Side-chain edits to a 68-residue minibinder against Drosophila extracellular superoxide dismutase [Cu-Zn]

The surface covered by the binder had two parts: a greasy helix at the start of the target chain, and a group of nearby loops carrying polar and charged residues. The target was extracellular superoxide dismutase [Cu-Zn] from Drosophila, and the binder was a small helical protein. Structures and binding changes alike were computed by modelling the complexes; nothing here was measured.

Target sequence: MMQYLVVSLALCATICSAAQTRNMPIQAIAYLIGPVQSDNTQVKGNVTFTQNDCGQNVHVRVQLEGLKEGKHGFHIHEKGDLTNGCISMGAHYNPDKVDHGGPDHEVRHVGDLGNLEANSTGIIDVTYTDQVITLTGKLGIIGRGVVVHELEDDLGLGNHTDSKKTGNAGGRIACGVIGIK
Starting binder sequence: MSKKERKKKEKIVYKLIRIVDFLLRFVDRYYKRLMKKYPKYAEYYKKLKFTYTNMFKKSRYILEDMLD

Structure prediction before any mutation:
Amino acid sequence: MMQYLVVSLALCATICSAAQTRNMPIQAIAYLIGPVQSDNTQVKGNVTFTQNDCGQNVHVRVQLEGLKEGKHGFHIHEKGDLTNGCISMGAHYNPDKVDHGGPDHEVRHVGDLGNLEANSTGIIDVTYTDQVITLTGKLGIIGRGVVVHELEDDLGLGNHTDSKKTGNAGGRIACGVIGIK
Amino acid sequence: MSKKERKKKEKIVYKLIRIVDFLLRFVDRYYKRLMKKYPKYAEYYKKLKFTYTNMFKKSRYILEDMLD
């Protein structure tokens, strides 16, 4: 058993080393902006992604303001397409064609980043890591959309037919295209 | 790169993909067995399974990218 783990770690390191032609962190950024809502609020801010080496986890820094206090679904969407506001970004980025889940669930969309929590002043300012998303390769998230939702994502555990598709997170209150920083 | 060199590279990459696919199956079956055998440590094994699974999936994506 230990021998398989040692060999597998060496294999992954070799594959990563062979693929890497430049040794520098990759950064991506999305500027998020939403419409002015009926209560005269507007969600805006930045999401920054940092991947220090190939195969490593992605650090996600979220800096948003103008949200209602509480939890908001937060997902990578398939398309970096703002031609019809946030709707043109399509569904959650789901290259594995599996059900919606939470970020720590074995079954999740690649884009399933769970919830962000806004404080009493409507601010989100957090940094965390994700083990599934990547900034490199053909399944990377650069060029795709990121969307903040009106409601809490039920993480695929809700009692609704939409729970396994969208997490029942409601409308799209801000979005942006993920670009190279 | 010559046509012969490209074919040789592709053969190696396909072999590595098969090895990674075996490791993905192994991690899934091995940690599922450990979680059943040792329920007290199930959450710990679940986290290890998640970590290794995603590490191997990322390696598989890199290998697929080498074929393009």
């Amino acid at each position: 058993m230990m021998q398989y783990l040692v060999v597998s770690l060496a294999l992954c390191a070799t594959i990563c080393s062979a693929a890497q032609t430049r040794n520098m962190p990759i950064q991506a950024i999305a500027y998020l902006i939403g419409p002015v809502q009926s209560d005269n609020t507007q969600v805006k801010g930045n999401v920054t992604f940092t991947q220090n080496d190939c195969g490593q986890n992605v650090h996600v820094r979220v800096q948003l303001e103008g949200l209602k206090e509480g939890k908001h679904g937060f997902h990578i969407h398939e398309k970096g397409d703002l031609t019809n506001g946030c709707i043109s970004m399509g569904a959650h980025y789901n290259p594995d064609k599996v059900d919606h889940g939470g970020p720590d669930h074995e079954v999740r969309h690649v884009g399933d980043l769970g919830n962000l929590e806004a404080n009493s002043t409507g601010i989100i300012d957090v940094t965390y890591t994700d083990q599934v998303i990547t900034l490199t390769g053909k399944l990377g998230i650069i060029g795709r959309g990121v969307v903040v939702h009106e409601l809490e994502d039920d993480l695929g555990l809700g009692n609704h037919t939409d729970s396994k598709k969208t997490g029942n997170a409601g409308g799209r209150i801000a979005c942006g295209v993920i670009g190279i920083k | 790169m010559s046509k012969k060199e490209r074919k040789k590279k592709e053969k190696i990459v396909y072999k590595l993909i098969r090895i990674v696919d075996f490791l993905l199956r192994f991690v899934d079956r091995y940690y599922k067995r450990l979680m059943k055998k040792y329920p007290k440590y199930a959450e710990y094994y679940k986290k290890l399974k998640f970590t290794y699974t995603n590490m191997f999936k990322k390696s598989r994506y890199i290998l697929e990218d080498m074929l393009d």

On the target, the helix offered Y4, L5, S8, L9, C12 and I15, and the loops offered D104, E106, Q131, V132, K138 and L139, among others. Helix 1 of the binder placed L23, F26 and Y30 near the beginning of the target helix. Helix 2 ran across both parts: K49, F50, T51, N54 and K58 faced the loops, while M55, F56, I62 and L63 lay against the target helix. Each variant below was compared with the template, meaning the best design up to that point.

The opening variant combined F50->E and L63->K, both in helix 2 of the binder. F50 had lain against D104, E106, Q131 and V132 of the target, and L63 against I15. The pair was strongly disfavored by the calculation, and the template stayed as it was. The model gave no reliable placement for either new side chain. A likely reason is charge: E50 would bring a negative group towards the acidic D104 and E106.

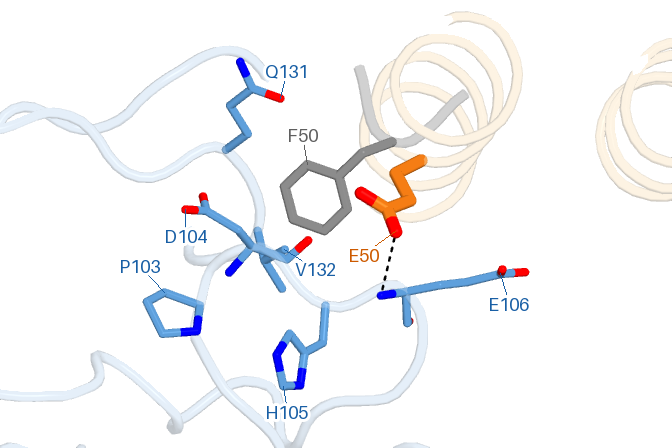
Close-up of F50->E, with the old side chain in gray, the new one in orange and target residues in blue, including D104, E106, Q131 and V132. Each close-up shows one of several predicted models, with close polar atoms joined by dashes; some don't hold up in repeat predictions, and the text doesn't count them.

The next variant joined L63->K to E64->D. In the template, L63 touched target I15 and E64 rested on target K138. Predicted affinity decreased, plainly though not drastically, so neither edit was kept. Neither new contact could be placed with confidence. Lysine's charge probably suited the greasy I15 poorly, but the share owed to E64->D could not be separated.

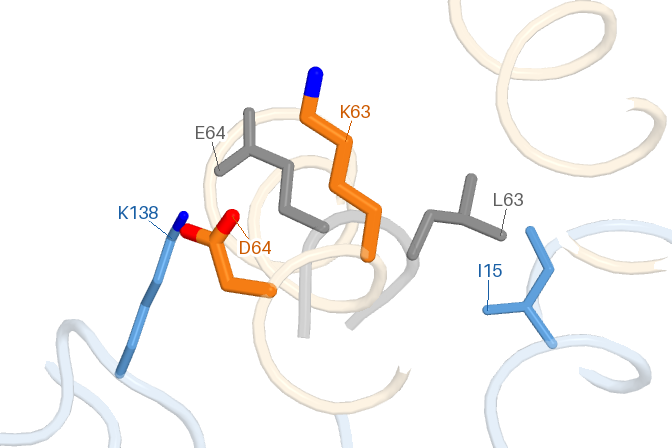
Close-up of L63->K and E64->D, laid onto the earlier design's pose, with target residues I15 and K138.

I19->V and K58->N were then tried together. I19, in helix 1, made only marginal contact with target L11. K58, in helix 2, lay on G55 and used its side chain to hydrogen-bond to the backbone of Q56 and Q131. The modelled interface deteriorated severely, and the template was retained. No trustworthy contacts were available for V19 or N58. Asparagine is shorter than lysine and uncharged, so it may have been unable to replace K58's reach to the loops.

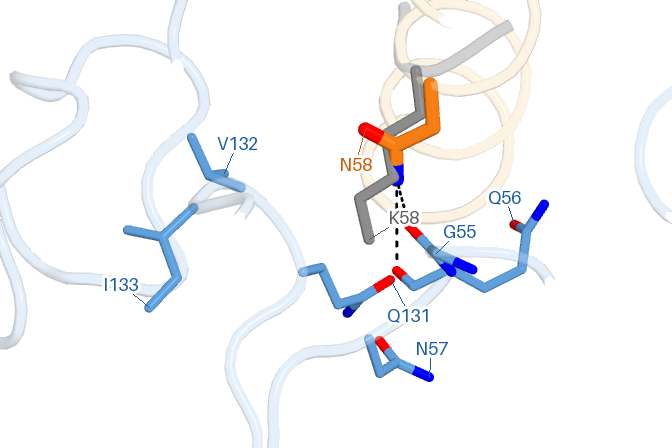
Close-up of K58->N, with target residues G55, Q56, Q131 and V132 among those drawn.

Another variant carried F50->W and S59->D. F50 still covered D104, E106, Q131 and V132, while S59 sat at the edge of target C12 and I15. This pair, too, was predicted to impair binding by a wide margin and was set aside. The new side chains had no dependable placement. The negative charge of D59 beside nonpolar I15 is one plausible cause; the larger ring at position 50 may be another.

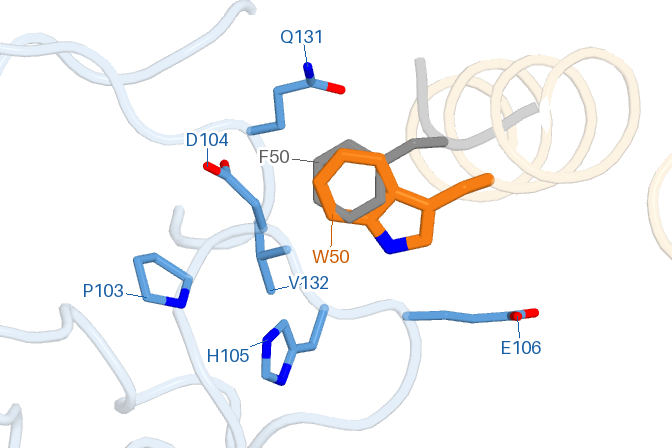
Close-up of F50->W, with target residues D104, H105, E106, Q131 and V132 among those drawn.

F26->Y and N54->H came next. F26, in helix 1, touched target M1, and N54, in helix 2, touched Q131 and V132. The calculation saw essentially no difference, and the template was not replaced. Y26 moved its contact from M1 to Y4, while H54 kept V132 but lost Q131. These were exchanges of contact more than gains, which may be why the prediction hardly moved.

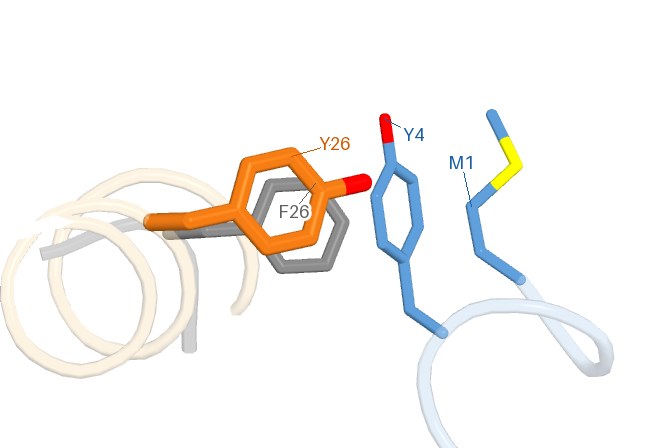
Close-up of F26->Y, with target residues M1 and Y4.

F56->L was tested alone. F56 lay in the middle of helix 2, against S8 and C12 of the target helix. The edit was favored by the calculation, and L56 entered the template. Leucine kept both of those contacts. Elsewhere, binder F22 gained Y4, and F26 and Y31 gained L5, while F50 lost V132 and E64 lost K138. The smaller side chain may have let helix 1 settle better on the target helix.

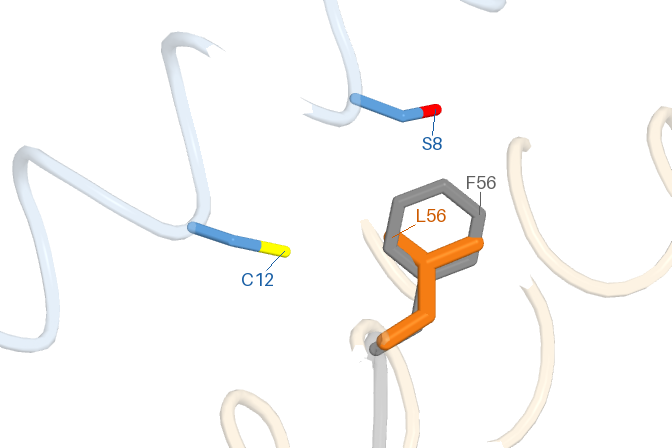
Close-up of F56->L, with target residues S8 and C12.

T51->S and N54->W were then added together. T51 hydrogen-bonded to target Q131, and N54 now touched only Q131. Binding was predicted to improve, and both edits were carried forward. S51 kept the hydrogen bond, and W54 lay against V110 and V132. F50 regained V132, K57 formed a salt bridge with D96, and K58 gave up G55, Q56 and V132 for L139. The broad, greasy tryptophan probably suited the two valines better than asparagine had, although the pair was never separated.

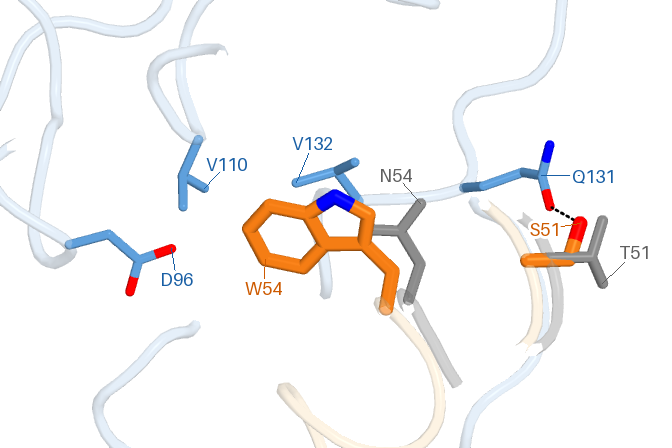
Close-up of N54->W and T51->S, with target residues D96, V110, Q131 and V132.

On this new template, F50->W was paired with L56->N. F50 covered D104, H105, Q131 and V132, and L56 covered S8 and C12. The result was a large predicted loss, and the template did not change. It came despite new polar contacts: W50 hydrogen-bonded to the backbone of H105, and N56 to S8. S59, however, lost both C12 and I15. Placing polar asparagine against a largely nonpolar helix face is the likelier fault, though W50 cannot be cleared.

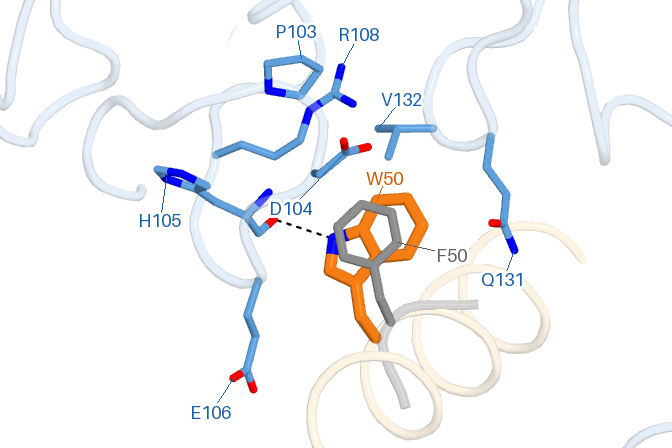
Close-up of F50->W, with target residues D104, H105, E106, Q131 and V132 among those drawn.

Y31->F and L63->H formed the following pair. Y31, in helix 1, touched target L5, and L63, near the end of helix 2, touched I15. Predicted affinity decreased sharply, and both edits were dropped. Neither F31 nor H63 held a steady contact with the target, and L23 and F26 also lost part of their hold on the first turns of the target helix. Histidine is more polar than leucine and so a poorer match for I15, but the pairing leaves the blame undivided.

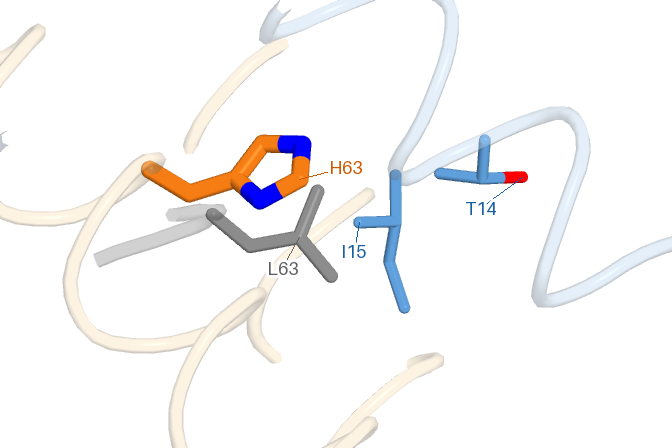
Close-up of L63->H, with target residues T14 and I15.

Y30->R and K58->L changed one residue in each helix. Y30 rested on target M1, while K58 hydrogen-bonded to the backbone of Q131 and lay on L139. The calculation disfavored the variant heavily, leaving the template in place. The new contacts could not be modelled reliably. A leucine side chain cannot hydrogen-bond, so the link from position 58 to Q131 would be lost.

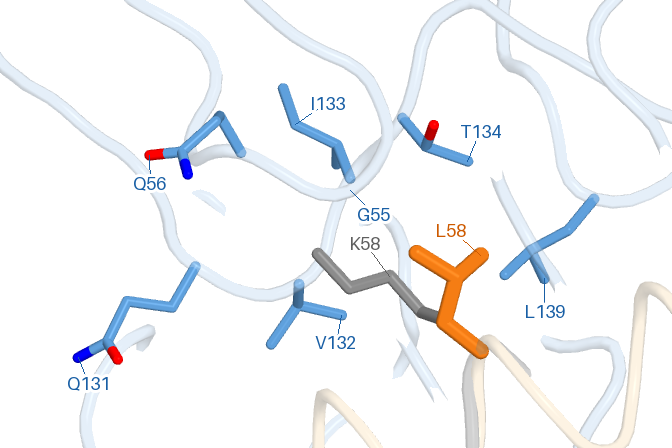
Close-up of K58->L, laid onto the earlier design's pose, with target residues G55, Q56, Q131 and L139 among those drawn.

F26->Q was combined with K49->V. F26 by now touched M1, Y4 and L5, and K49 made a salt bridge with E106. The modelled interface became far worse, so the template stood. Q26 kept only Y4, V49 had no steady partner, and Y31 lost L5. The variant gave up both greasy contact and a charge pairing, and either loss could have contributed.

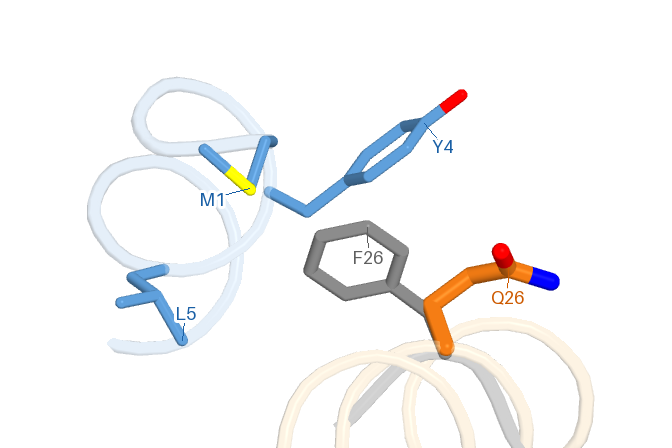
Close-up of F26->Q, with target residues M1, Y4 and L5.

E10->R and Y31->F both fell in helix 1. E10 had no steady contact with the target, whereas Y31 lay against L5. This combination was predicted to improve binding, and the template took up both edits. F31 stayed on L5, and R10, like E10, touched nothing steadily. Losing the tyrosine hydroxyl may suit the nonpolar leucine, but the contacts do not show what R10 contributed.

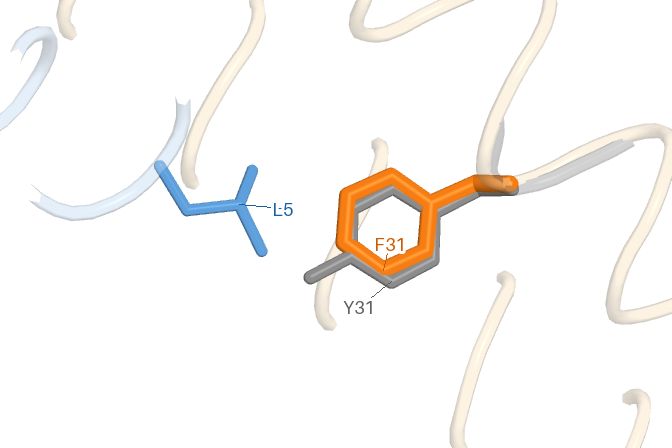
Close-up of Y31->F, with target residue L5.

Y45->W and I62->A were tried in helix 2. Y45 made no steady contact with the target, and I62 touched I15 and C16. The prediction came out about level, and the template was kept. W45 still had no target partner, A62 only grazed I15 and A19, and F50 lost E106. Such thinning might have been expected to cost more, and the contacts do not explain why it did not.

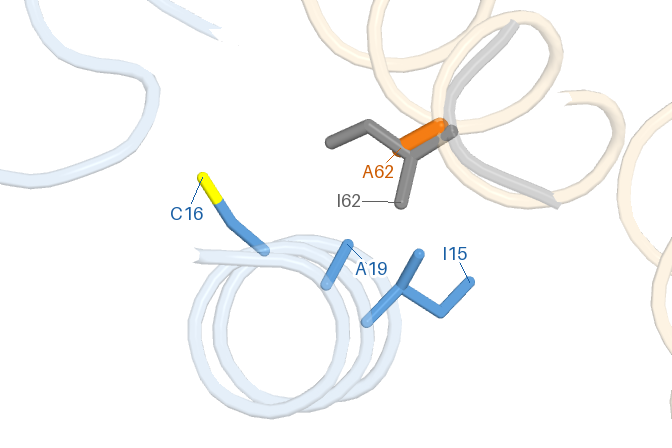
Close-up of I62->A, with target residues I15, C16 and A19.

L16->A was paired with S51->L. L16, in helix 1, only grazed target L11, while S51 held its hydrogen bond to Q131. A marked fall in predicted affinity followed, and neither edit was adopted. Contacts for A16 and L51 were too uncertain to describe. Leucine cannot make the side-chain hydrogen bond that serine can, which probably counted against it beside Q131.

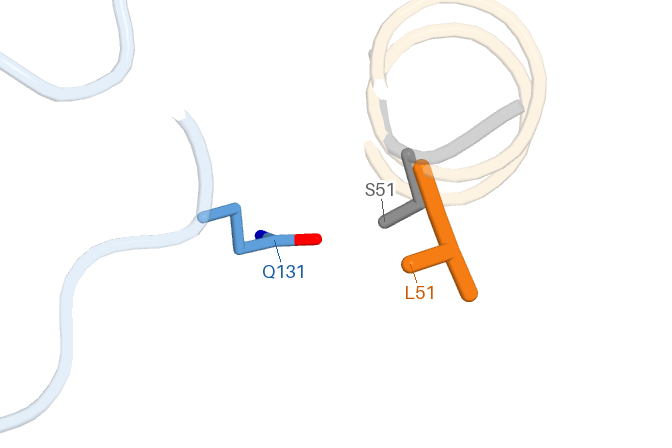
Close-up of S51->L, laid onto the earlier design's pose, with target residue Q131.

S51->N and S59->G were also tested together. S51 again bonded to Q131, and S59 lay on C12 and I15. The variant was predicted to bind much more weakly, so the template remained unchanged. Neither replacement had a reliable placement. Glycine has no side chain with which to cover C12 and I15, which may explain part of the loss; the effect of N51 remains unclear.

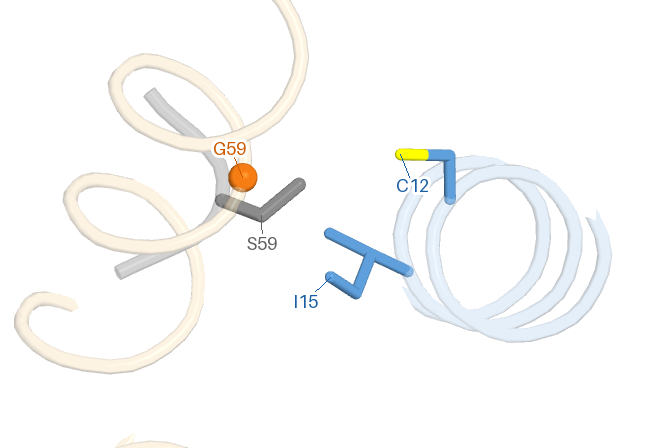
Close-up of S59->G, with target residues C12 and I15.

The best design therefore carried E10->R, Y31->F, T51->S, N54->W and F56->L, and was predicted to bind far better than the starting binder.

Best binder sequence: MSKKERKKKRKIVYKLIRIVDFLLRFVDRYFKRLMKKYPKYAEYYKKLKFSYTWMLKKSRYILEDMLD

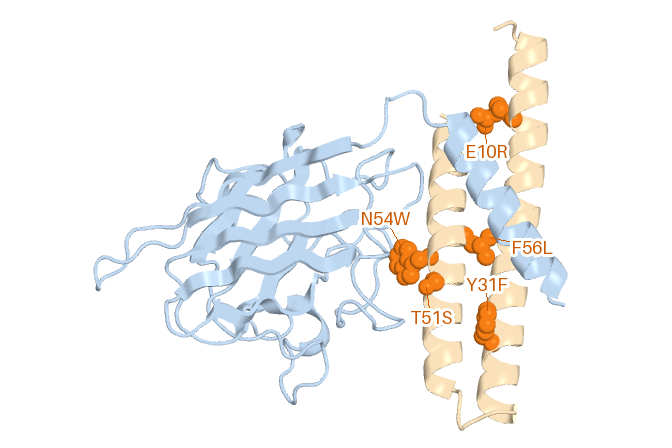
The whole complex, with the target in pale blue, the binder in pale orange and the side chains that differ from the start as orange spheres.

Overall, the predictions favored a binder that matches the two halves of this surface separately. Against the target helix they favored nonpolar side chains. Leucine at position 56 is the best-supported choice, because that edit was tested alone. Phenylalanine at 31 did well beside E10->R but badly beside L63->H, so its value is less certain. At 63, leucine outlasted lysine and histidine, always in paired variants. F26 lost badly to glutamine in a pair, while tyrosine there was neutral in another. Position 62 appeared more tolerant.

Against the loops, the predictions favored a mixture. Tryptophan at 54 covered V110 and V132, a small serine at 51 kept its bond to Q131, and lysines at 49, 57 and 58 met E106, D96 and the Q131 backbone. F50 was never bettered by glutamate or tryptophan, though each came with a second edit. What the predictions argue against, with the same caution, is charged or polar groups facing the greasy helix, added negative charge near D104 and E106, and the loss of K58 or of the small side chain at 59. D28 of the binder remained close to E106, a like-charge pairing that no variant tested.